# Substitutions in a nanobody against the MoeA C-terminal domain-containing protein

The target was the MoeA C-terminal domain-containing protein from Euteleostomi, possibly one domain of it: MQGILDPRPTIIKARLSCDVKLDPRPEYHRCILTWHHQEPLPWAQSTGNQMSSRLMSMRSANGLLMLPPKTEQYVELHKGEVVDVMVIGRL

The starting nanobody, numbered like the target in sequence along its chain, was: EVQLVESGGGLVQAGDSLRLSCTASGRTSSFSTFAWFRQAPGKEREFVSVIALIDGRTDYADSVRGRFSISADSAKNTVYLQMNSLKPEDTAVYYCAVLDTFFFARADDAGMYNHWGQGTQVTVSS

Structure prediction before any mutation:
């Protein structure tokens, strides 16, 4: 039996809700994807250690924000920038 | 550290095909993203194509869509760019780049890639 299905991750584009400082290594942050009326891309809000996001951390994360490592040219990503998010929950 | 070596460039006539190879030495992960960029003399480096190893999705600059095809052979740590129906405006040095994560949102931003090959020259005569 060689019909092994390889479940590929669902990865979509989203806009960052906040500035994000990049690490030397790739990072993956739990986030909540939210679609706004008349906008084609959702917004990704991290549910991490931010104190101001306590209400956000009580909501179920539905995405995993995929952050590239920092480079000499880019040490952070800014709010509104387009990023990649792996879907991990019910949208 | 990852090192990239491009090969397969050369002089061809308009309408011909070429296949470029980019071989990575060192470890790449299943999340790695590979891209081709090109730079003609006196011009800025421009995006050509990208492939994500995790799911094989690809993208292309509009100027090459339908003529170029990117693919990967993970067992050989090699990415290919099949270039068909070549035109004189495709003349450039072609560079391979890699990033060790999934990166499609800004795949056309050369500043986000942290490893680059030395390039291979492609010249298309009319």
């Amino acid at each position: 039996m060689q019909g092994i299905l390889d479940p590929r991750p669902t990865i979509i584009k989203a806009r960052l809700s906040c500035d994000v400082k990049l690490d030397p290594r790739p990072e993956y942050h739990r986030c909540i994807l939210t679609w706004h009326h008349q906008e084609p891309l959702p917004w990704a809000q991290s549910t991490g250690n931010q104190m101001s996001s306590r209400l956000m951390s009580m909501r179920s994360a539905n995405g995993l924000l995929m952050l590239p490592p920092k480079t000499e040219q880019y040490v952070e990503l800014h709010k509104g920038e387009v990023v990649d998010v792996m879907v991990i929950g019910r949208l | 550290e990852v090192q990239l070596v491009e090969s397969g460039g050369g002089l061809v006539q308009a309408g011909d095909s070429l296949r470029l190879s980019c071989t990575a030495s060192g470890r790449t992960s299943s999340f790695s993203t590979f891209a081709w960029f090109r730079q003609a003399p006196g011009k800025e480096r421009e995006f050509v194509s990208v492939i994500a190893l995790i799911d094989g999705r690809t993208d292309y600059a509009d100027s090459v869509r339908g003529r170029f095809s990117i693919s990967a052979d993970s067992a050989k740590n090699t990415v290919y760019l099949q270039m068909n129906s070549l035109k004189p405006e495709d003349t450039a040095v072609y560079y391979c780049a890699v990033l060790d994560t999934f990166f499609f949102a800004r795949a056309d931003d050369a500043g986000m890639y942290n490893h680059w090959g030395q390039g291979t020259q492609v010249t298309v005569s009319s």

Structures and binding outcomes alike were computed, not measured: each effect was read from a predicted model of the complex.

## p.Arg57Glu and p.Arg106His

In the p.Arg57Glu, p.Arg106His variant, the binder's predicted hold on the target was much weaker, and the parent sequence was kept. In the parent, Arg57 (CDR2) hydrogen-bonded through its side chain to the backbone of target Ile11, while Arg106 (CDR3) formed a salt bridge with target Glu81. The model gave no reliable placement for either new residue. Losing positive charge opposite Glu81 probably contributed, since histidine is mostly neutral at physiological pH, but the two effects cannot be separated.

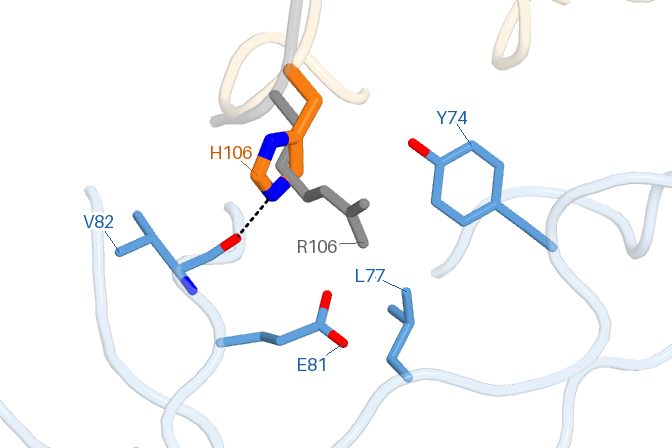
The p.Arg106His substitution, with the old side chain in gray, the new one in orange and target residues Tyr74, Leu77, Glu81 and Val82 in blue. Each close-up shows one of several predicted models, with close polar atoms joined by dashes; some don't hold up in repeat predictions, and the text doesn't count them.

## p.Leu99Val and p.Phe104Leu

In this binder, p.Leu99Val with p.Phe104Leu was predicted to reduce binding, so the parent sequence stood. Both positions lie in CDR3. Leu99 had packed against target Pro69, and Phe104 had contributed a backbone hydrogen bond to target Asp84. The new contacts could not be read with confidence. Valine is smaller than leucine and may have filled the space beside Pro69 less well; the share owed to position 104 remained open.

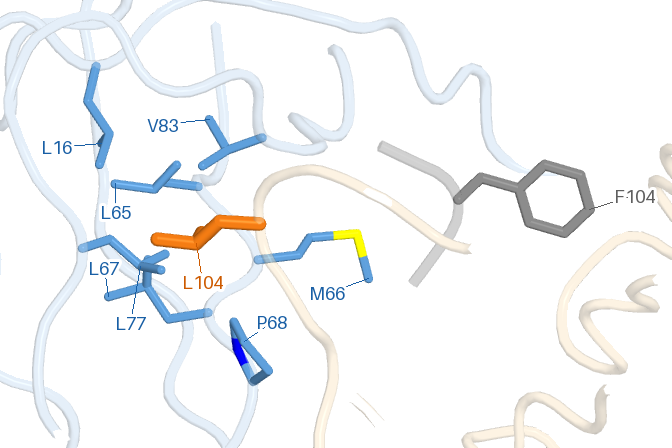
The p.Phe104Leu variant laid onto the earlier design's pose, near target residues Met66, Leu67, Pro68, Leu77 and Val83.

## p.Thr101Tyr and p.Gly111Glu

When p.Thr101Tyr and p.Gly111Glu were applied, contact with the target was expected to weaken, and the parent sequence was retained. Thr101, in CDR3, had packed on target Pro26 and Pro68 and hydrogen-bonded to target Tyr28. Gly111, later in the same loop, had made a backbone hydrogen bond to target Thr71. Neither replacement was modelled dependably. Both are far larger than the residues they replaced, so crowding is a plausible cause.

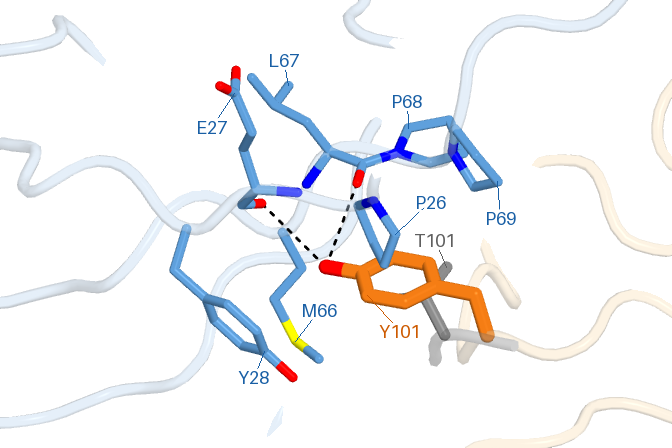
The p.Thr101Tyr substitution, with target residues Pro26, Tyr28, Pro68 and Pro69.

## p.Asp55Glu and p.Asp109Met

In the p.Asp55Glu, p.Asp109Met variant, the binder's predicted hold on the target was about the same, and the parent sequence was not replaced. Asp55 (CDR2) had met target Arg8 through packing and a backbone hydrogen bond; Glu55 packed on target Ile11 instead. Asp109 (CDR3) had both packed on and hydrogen-bonded to target Tyr74, and Met109 kept only the packing. Contacts from binder Phe31 to Met66 and from Ile54 to Pro9 also disappeared. The contacts alone would suggest a loss, and they do not explain the near-even result.

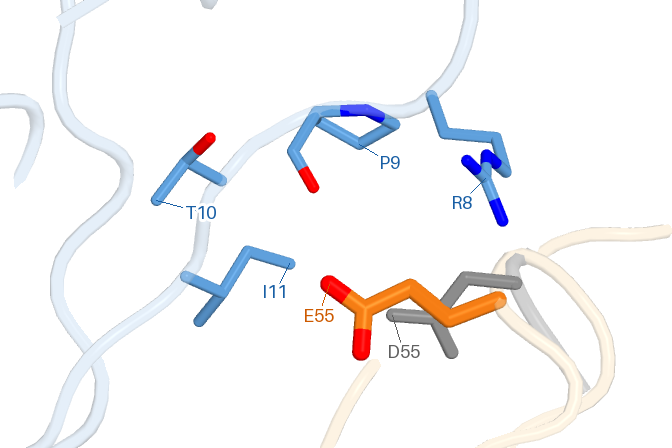
The p.Asp55Glu substitution, with target residues Arg8, Pro9, Thr10 and Ile11.

## p.Leu99Met and p.Gly111Leu

In this binder, p.Leu99Met together with p.Gly111Leu was predicted to reduce binding, and the parent sequence carried on. Met99 made only marginal contact with target Pro68 and Pro69, where Leu99 had packed firmly on Pro69. Leu111 preserved the backbone hydrogen bond to Thr71 and added packing on target Gln73. Binder Arg106 gained contacts with Tyr74, while Asp109 lost its packing there. The weaker grip on Pro69 may have mattered, but the contacts gained elsewhere leave the result only partly explained.

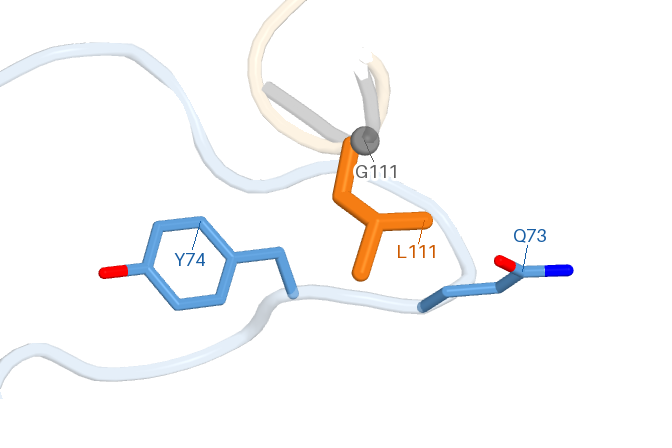
The p.Gly111Leu substitution, with target residues Gln73 and Tyr74.

## p.Arg57Tyr and p.Leu99Ala

When p.Arg57Tyr and p.Leu99Ala were applied, contact with the target was expected to weaken greatly, and the parent sequence stayed in place. Arg57 had reached the backbone of Ile11, and Leu99 had covered Pro69. The model left the contacts of both new residues uncertain. Alanine offers little nonpolar surface to a proline, which probably cost something at position 99, although the pair hides how much each substitution contributed.

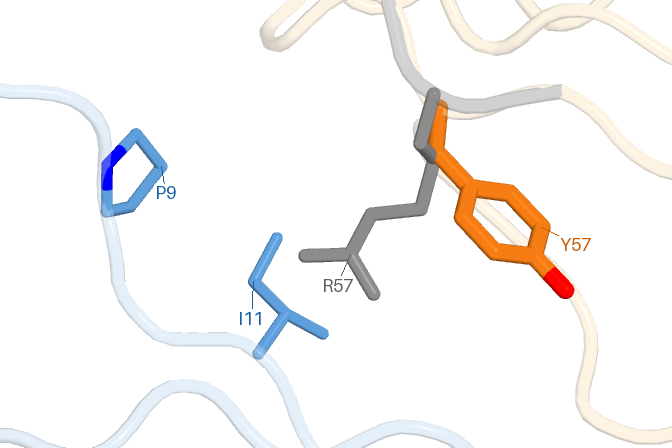
The p.Arg57Tyr variant laid onto the earlier design's pose, with target residues Pro9 and Ile11.

## p.Ile54Val and p.Ala105Ile

In the p.Ile54Val, p.Ala105Ile variant, the binder's predicted hold on the target was weaker, and the parent sequence was unchanged. Ile54, in CDR2, had packed on target Pro9. Ala105, in CDR3, had packed on target Val82 and Val83 and made a backbone hydrogen bond to Asp84. No trustworthy contacts emerged for the replacements. One change shrank a nonpolar side chain and the other enlarged one, so a poorer fit at either site could account for the loss.

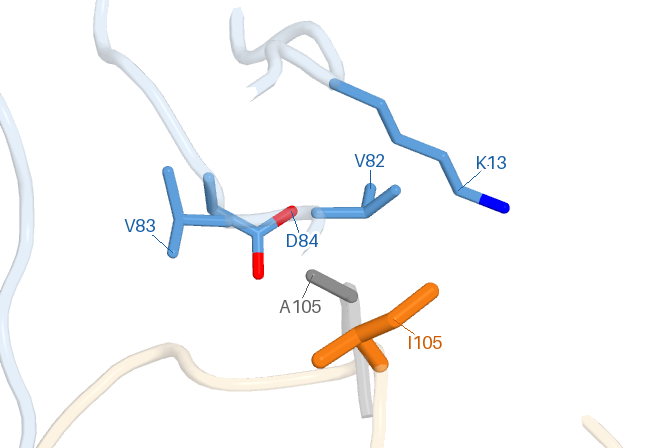
The p.Ala105Ile substitution, with target residues Lys13, Val82, Val83 and Asp84.

## p.Phe102Gln and p.Gly111Ser

In this binder, p.Phe102Gln with p.Gly111Ser was predicted to reduce binding sharply, and the parent sequence was kept. Phe102, in CDR3, had packed on target Ile11, Met66 and Asp84, while Gly111 had supplied its backbone bond to Thr71. Neither new residue could be placed with assurance. Glutamine is polar and lacks an aromatic ring, making it a likely poor match for Ile11 and Met66.

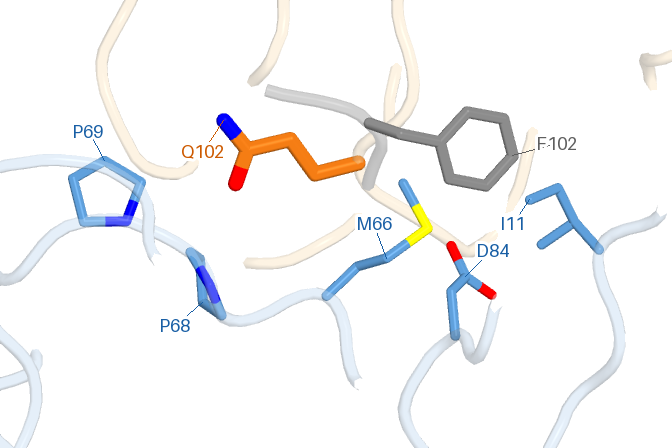
The p.Phe102Gln substitution, with target residues Ile11, Met66, Pro68, Pro69 and Asp84.

## p.Thr101Asn and p.Ala105Lys

When p.Thr101Asn and p.Ala105Lys were applied, contact with the target was expected to weaken greatly, so the parent sequence remained. Thr101 had combined packing on two prolines with a hydrogen bond to Tyr28; Ala105 had sat against Val82 and Val83. The contacts of Asn101 and Lys105 were unresolved. A long, charged lysine is an unlikely partner for two valines, which may explain part of the loss.

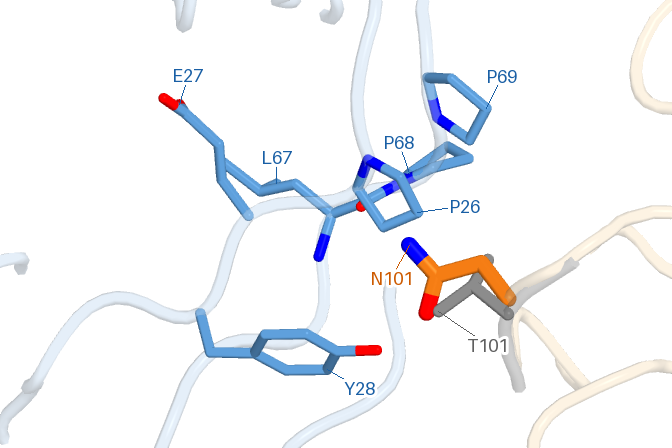
The p.Thr101Asn variant laid onto the earlier design's pose, with target residues Pro26, Tyr28, Pro68 and Pro69.

## p.Arg106Val and p.Met112Ile

In the p.Arg106Val, p.Met112Ile variant, the binder's predicted hold on the target was weaker, and the parent sequence was retained. Arg106 had formed the salt bridge with Glu81, and Met112, near the end of CDR3, had packed on target Pro68 and Tyr74. The model was unsure of both replacements. Valine carries no charge to pair with Glu81, a probable cost, while the effect of isoleucine at 112 could not be isolated.

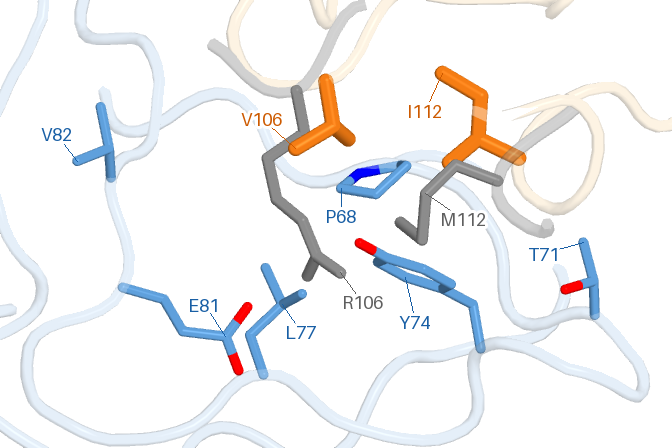
The p.Met112Ile and p.Arg106Val substitutions, with target residues Pro68, Thr71, Tyr74, Leu77 and Glu81.

## p.Ile54Trp and p.Phe102Tyr

In this binder, p.Ile54Trp together with p.Phe102Tyr was predicted to boost binding, and the double variant became the new parent sequence. Where Ile54 had touched only Pro9, Trp54 packed on target Arg8, Pro9, Ile11 and Met86. Its side chain also hydrogen-bonded to the backbone of Pro9, and its own backbone bonded to Arg8. Asp55 gave up its contacts with Arg8. Tyr102 kept the packing of Phe102 on Ile11, Met66 and Asp84. The broad aromatic surface of tryptophan probably helped, though the substitutions were not tested apart.

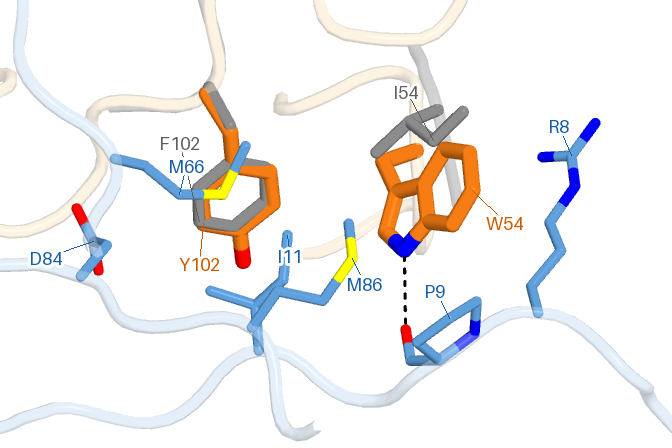
The p.Ile54Trp and p.Phe102Tyr substitutions, with target residues Arg8, Pro9, Ile11, Met66, Asp84 and Met86.

## p.Thr101Ser and p.Ala105Leu

When p.Thr101Ser and p.Ala105Leu were applied, contact with the target was expected to weaken greatly, and the new parent sequence stood. Thr101 still bridged Pro26, Pro68 and Tyr28, and Ala105 still lay against Val82 and Val83. Neither replacement gave dependable contacts. Serine keeps the hydroxyl of threonine but lacks its methyl group, while leucine is much bulkier than alanine; either change could have disturbed the fit.

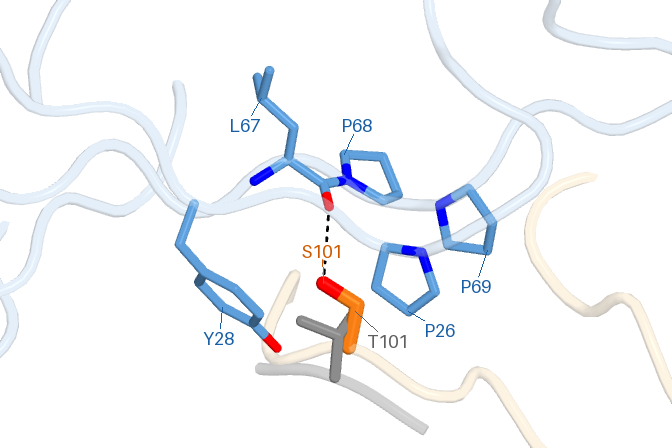
The p.Thr101Ser substitution, with target residues Pro26, Tyr28, Leu67, Pro68 and Pro69.

## p.Tyr102Phe and p.Phe104Arg

In the p.Tyr102Phe, p.Phe104Arg variant, the binder's predicted hold on the target was much weaker, and the parent sequence was left as it was. Tyr102 had packed on Ile11, Met66 and Asp84, and Phe104 had held Asp84 through its backbone. The modelled contacts of both new residues were too uncertain to interpret. Arginine brought charge and polarity to a position previously occupied by a nonpolar ring, a plausible source of the loss.

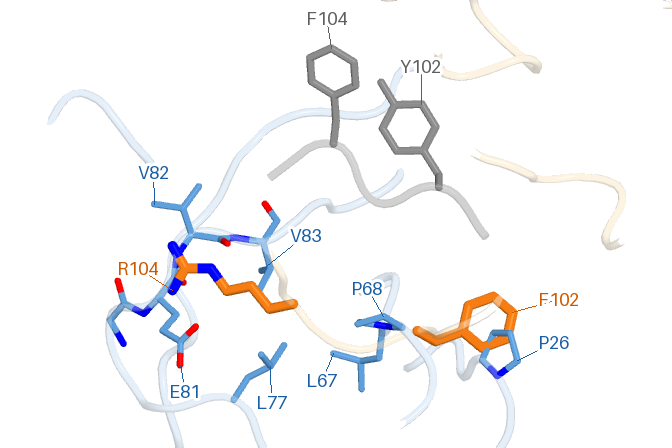
The p.Phe104Arg and p.Tyr102Phe variant laid onto the earlier design's pose, near target residues Pro68, Leu77, Glu81, Val82 and Val83.

## p.Tyr102Phe and p.Gly111Asn

In this binder, p.Tyr102Phe with p.Gly111Asn was predicted to reduce binding, and the parent sequence persisted. Phe102 packed on the same three target residues as Tyr102. Asn111, however, lost the backbone hydrogen bond to Thr71 and packed on Gln73 and Tyr74 instead. That lost bond is the clearest change and may explain the decline, although removal of the tyrosine hydroxyl could also have played a part.

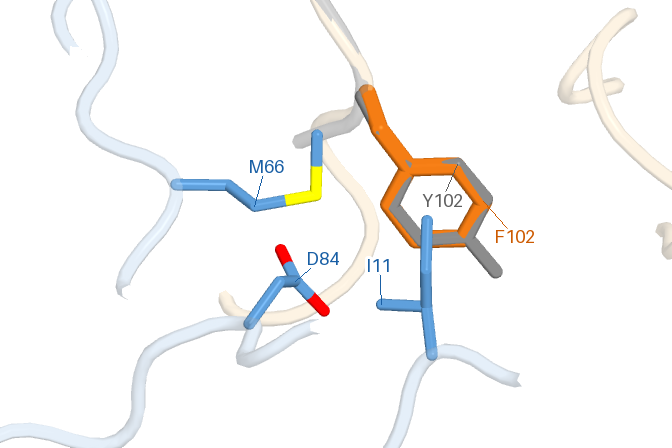
The p.Tyr102Phe substitution, with target residues Ile11, Met66 and Asp84.

## p.Phe104Leu and p.Ala105Pro

When p.Phe104Leu and p.Ala105Pro were applied, contact with the target was expected to strengthen, and the variant became the parent sequence. Leu104 maintained the backbone hydrogen bond to Asp84. Pro105 lost the one made by Ala105, but packed on Asp84 as well as Val82 and Val83. Neighboring Phe103 gained packing on target Leu77 and Val83. Proline's compact, nonpolar side chain probably suited the valines, but the pair shares the credit.

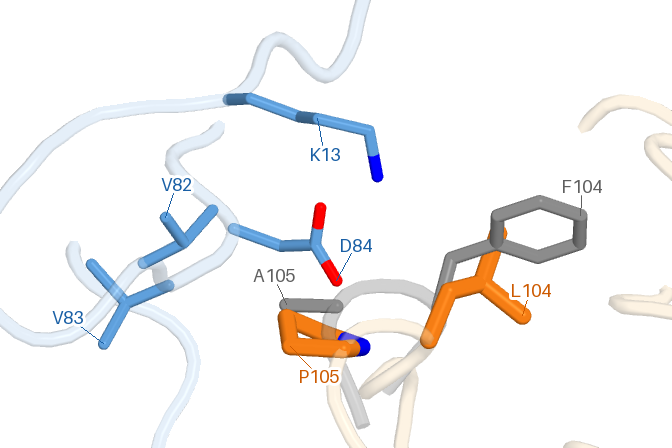
The p.Ala105Pro and p.Phe104Leu substitutions, with target residues Lys13, Val82, Val83 and Asp84.

## p.Thr28Ile and p.Asn114Gln

In the p.Thr28Ile, p.Asn114Gln variant, the binder's predicted hold on the target was stronger, and this became the parent sequence. Position 28, in CDR1, had no steady target contact before or after. At the end of CDR3, Asn114 had only grazed Pro69, whereas Gln114 packed on it. Asp100 also gained packing on Pro26. The longer glutamine side chain may have improved reach, but any indirect effect of Ile28 remained unseparated.

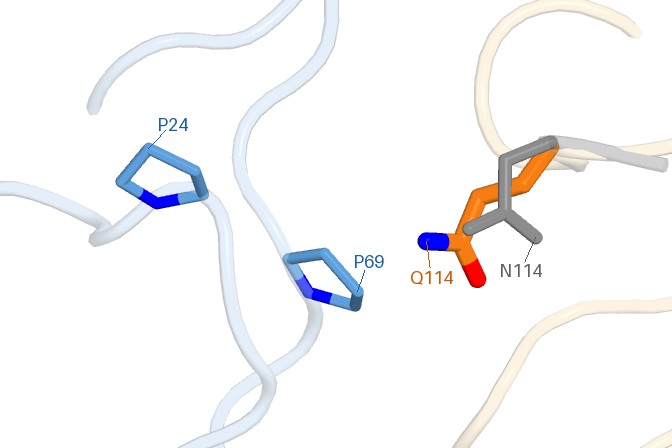
The p.Asn114Gln substitution, with target residues Pro24 and Pro69.

## p.Trp54Leu and p.Tyr102Val

In this binder, p.Trp54Leu together with p.Tyr102Val was predicted to reduce binding sharply, and the parent sequence was kept. Leu54 packed only on Pro9 and Ile11, losing the contacts of Trp54 with Arg8 and Met86 and both of its hydrogen bonds. Val102 exchanged contact with Ile11 for Met66 while still touching Asp84. Arg57 gained a salt bridge with Asp84, evidently without making up the difference. Loss of aromatic surface at both positions is a reasonable explanation.

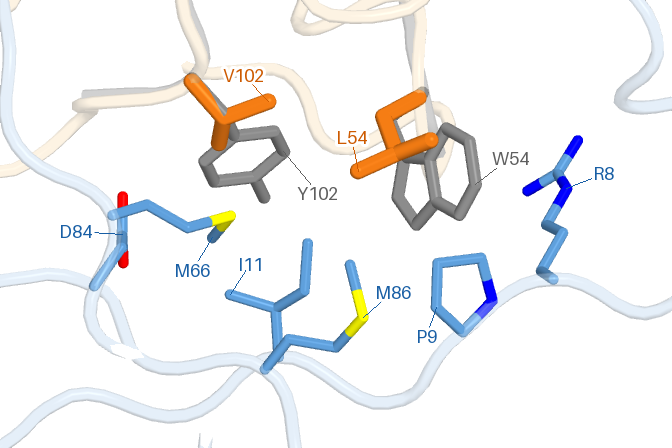
The p.Trp54Leu and p.Tyr102Val substitutions, with target residues Arg8, Pro9, Ile11, Met66, Asp84 and Met86.

## p.Asp100Asn and p.Arg106Leu

When p.Asp100Asn and p.Arg106Leu were applied, contact with the target was expected to weaken greatly, and the parent sequence remained. Asp100 had packed on Pro26; Arg106 had packed on Tyr74 and paired with Glu81. The new contacts were not modelled reliably. Leucine cannot form the salt bridge, which probably accounts for some of the loss, while the part played by Asn100 is unknown.

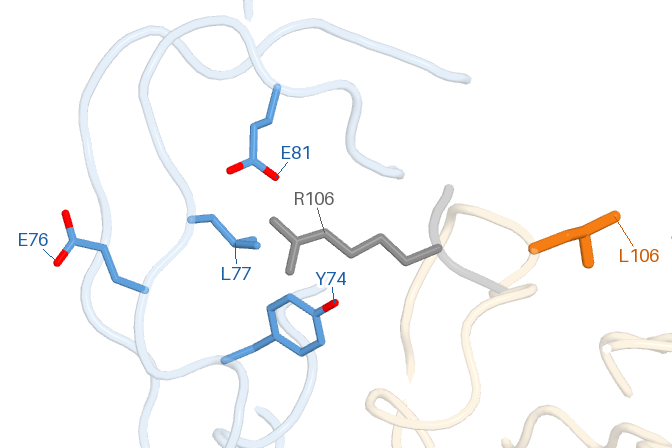
The p.Arg106Leu variant laid onto the earlier design's pose, with target residues Tyr74, Glu76, Leu77 and Glu81.

## p.Trp54Ile and p.Pro105Ala

In the p.Trp54Ile, p.Pro105Ala variant, the binder's predicted hold on the target was much weaker, and the parent sequence was not displaced. Ile54 had no steady target contact, so everything Trp54 had made was gone. Ala105 regained the backbone hydrogen bond to Asp84 but no longer packed on that residue. Phe103 also lost Leu77, and Asp100 lost Pro26. The smaller, non-aromatic side chain at 54 is a likely contributor, alongside any effect of removing proline.

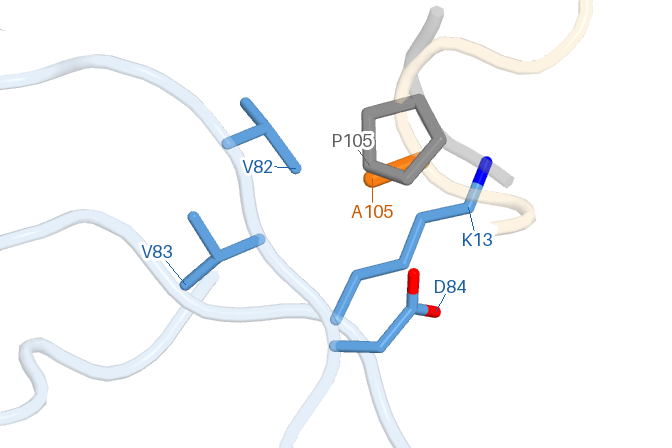
The p.Pro105Ala substitution, with target residues Lys13, Val82, Val83 and Asp84.

## The resulting design

The best design overall was the parent sequence that stood after p.Thr28Ile and p.Asn114Gln. It also carried p.Ile54Trp, p.Phe102Tyr, p.Phe104Leu and p.Ala105Pro, and its predicted binding was far better than that of the starting nanobody: EVQLVESGGGLVQAGDSLRLSCTASGRISSFSTFAWFRQAPGKEREFVSVIALWDGRTDYADSVRGRFSISADSAKNTVYLQMNSLKPEDTAVYYCAVLDTYFLPRADDAGMYQHWGQGTQVTVSS

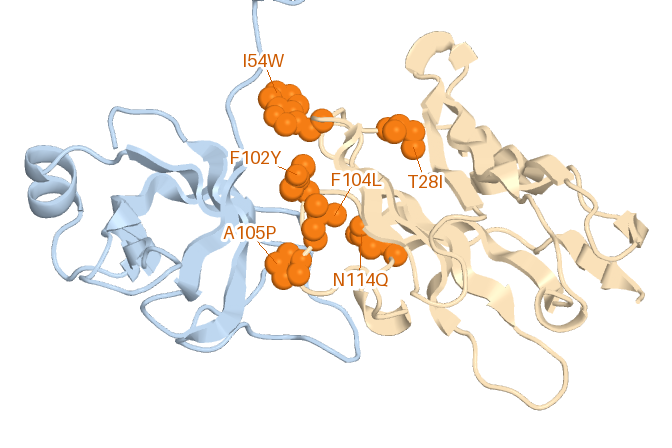
The whole final complex, with the target in pale blue, the binder in pale orange and the side chains that differ from the start as orange spheres.

## What this target wants from a binder

The predictions favor a large aromatic residue at binder position 54, where tryptophan covered Arg8, Pro9, Ile11 and Met86; valine, leucine and isoleucine all appeared in weaker variants. Position 102 also seems to want an aromatic ring against Ile11 and Met66. Tyrosine was present in the best design, but its advantage over phenylalanine was never isolated.

Position 106 favors arginine opposite Glu81, since histidine, valine and leucine each accompanied a loss. At 105, a compact nonpolar residue suits Val82 and Val83: proline was favored, while isoleucine, leucine and lysine are best avoided. Position 104 tolerated leucine in one pairing but not another, and arginine there is discouraged.

Threonine at 101, leucine at 99 and glycine at 111 are best kept, because every replacement tried came with weaker predicted binding, though always alongside a second substitution. Glutamine at 114 is favored for its packing on Pro69, with the same reservation. The evidence at 57 is less settled: replacing arginine accompanied large losses early on, yet the final model showed no steady contact there. Overall, the predictions favor broad nonpolar and aromatic cover over the target's prolines, Ile11 and Met66, one positive charge facing Glu81, and no added bulk or charge where the CDR3 loop lies close against the valines.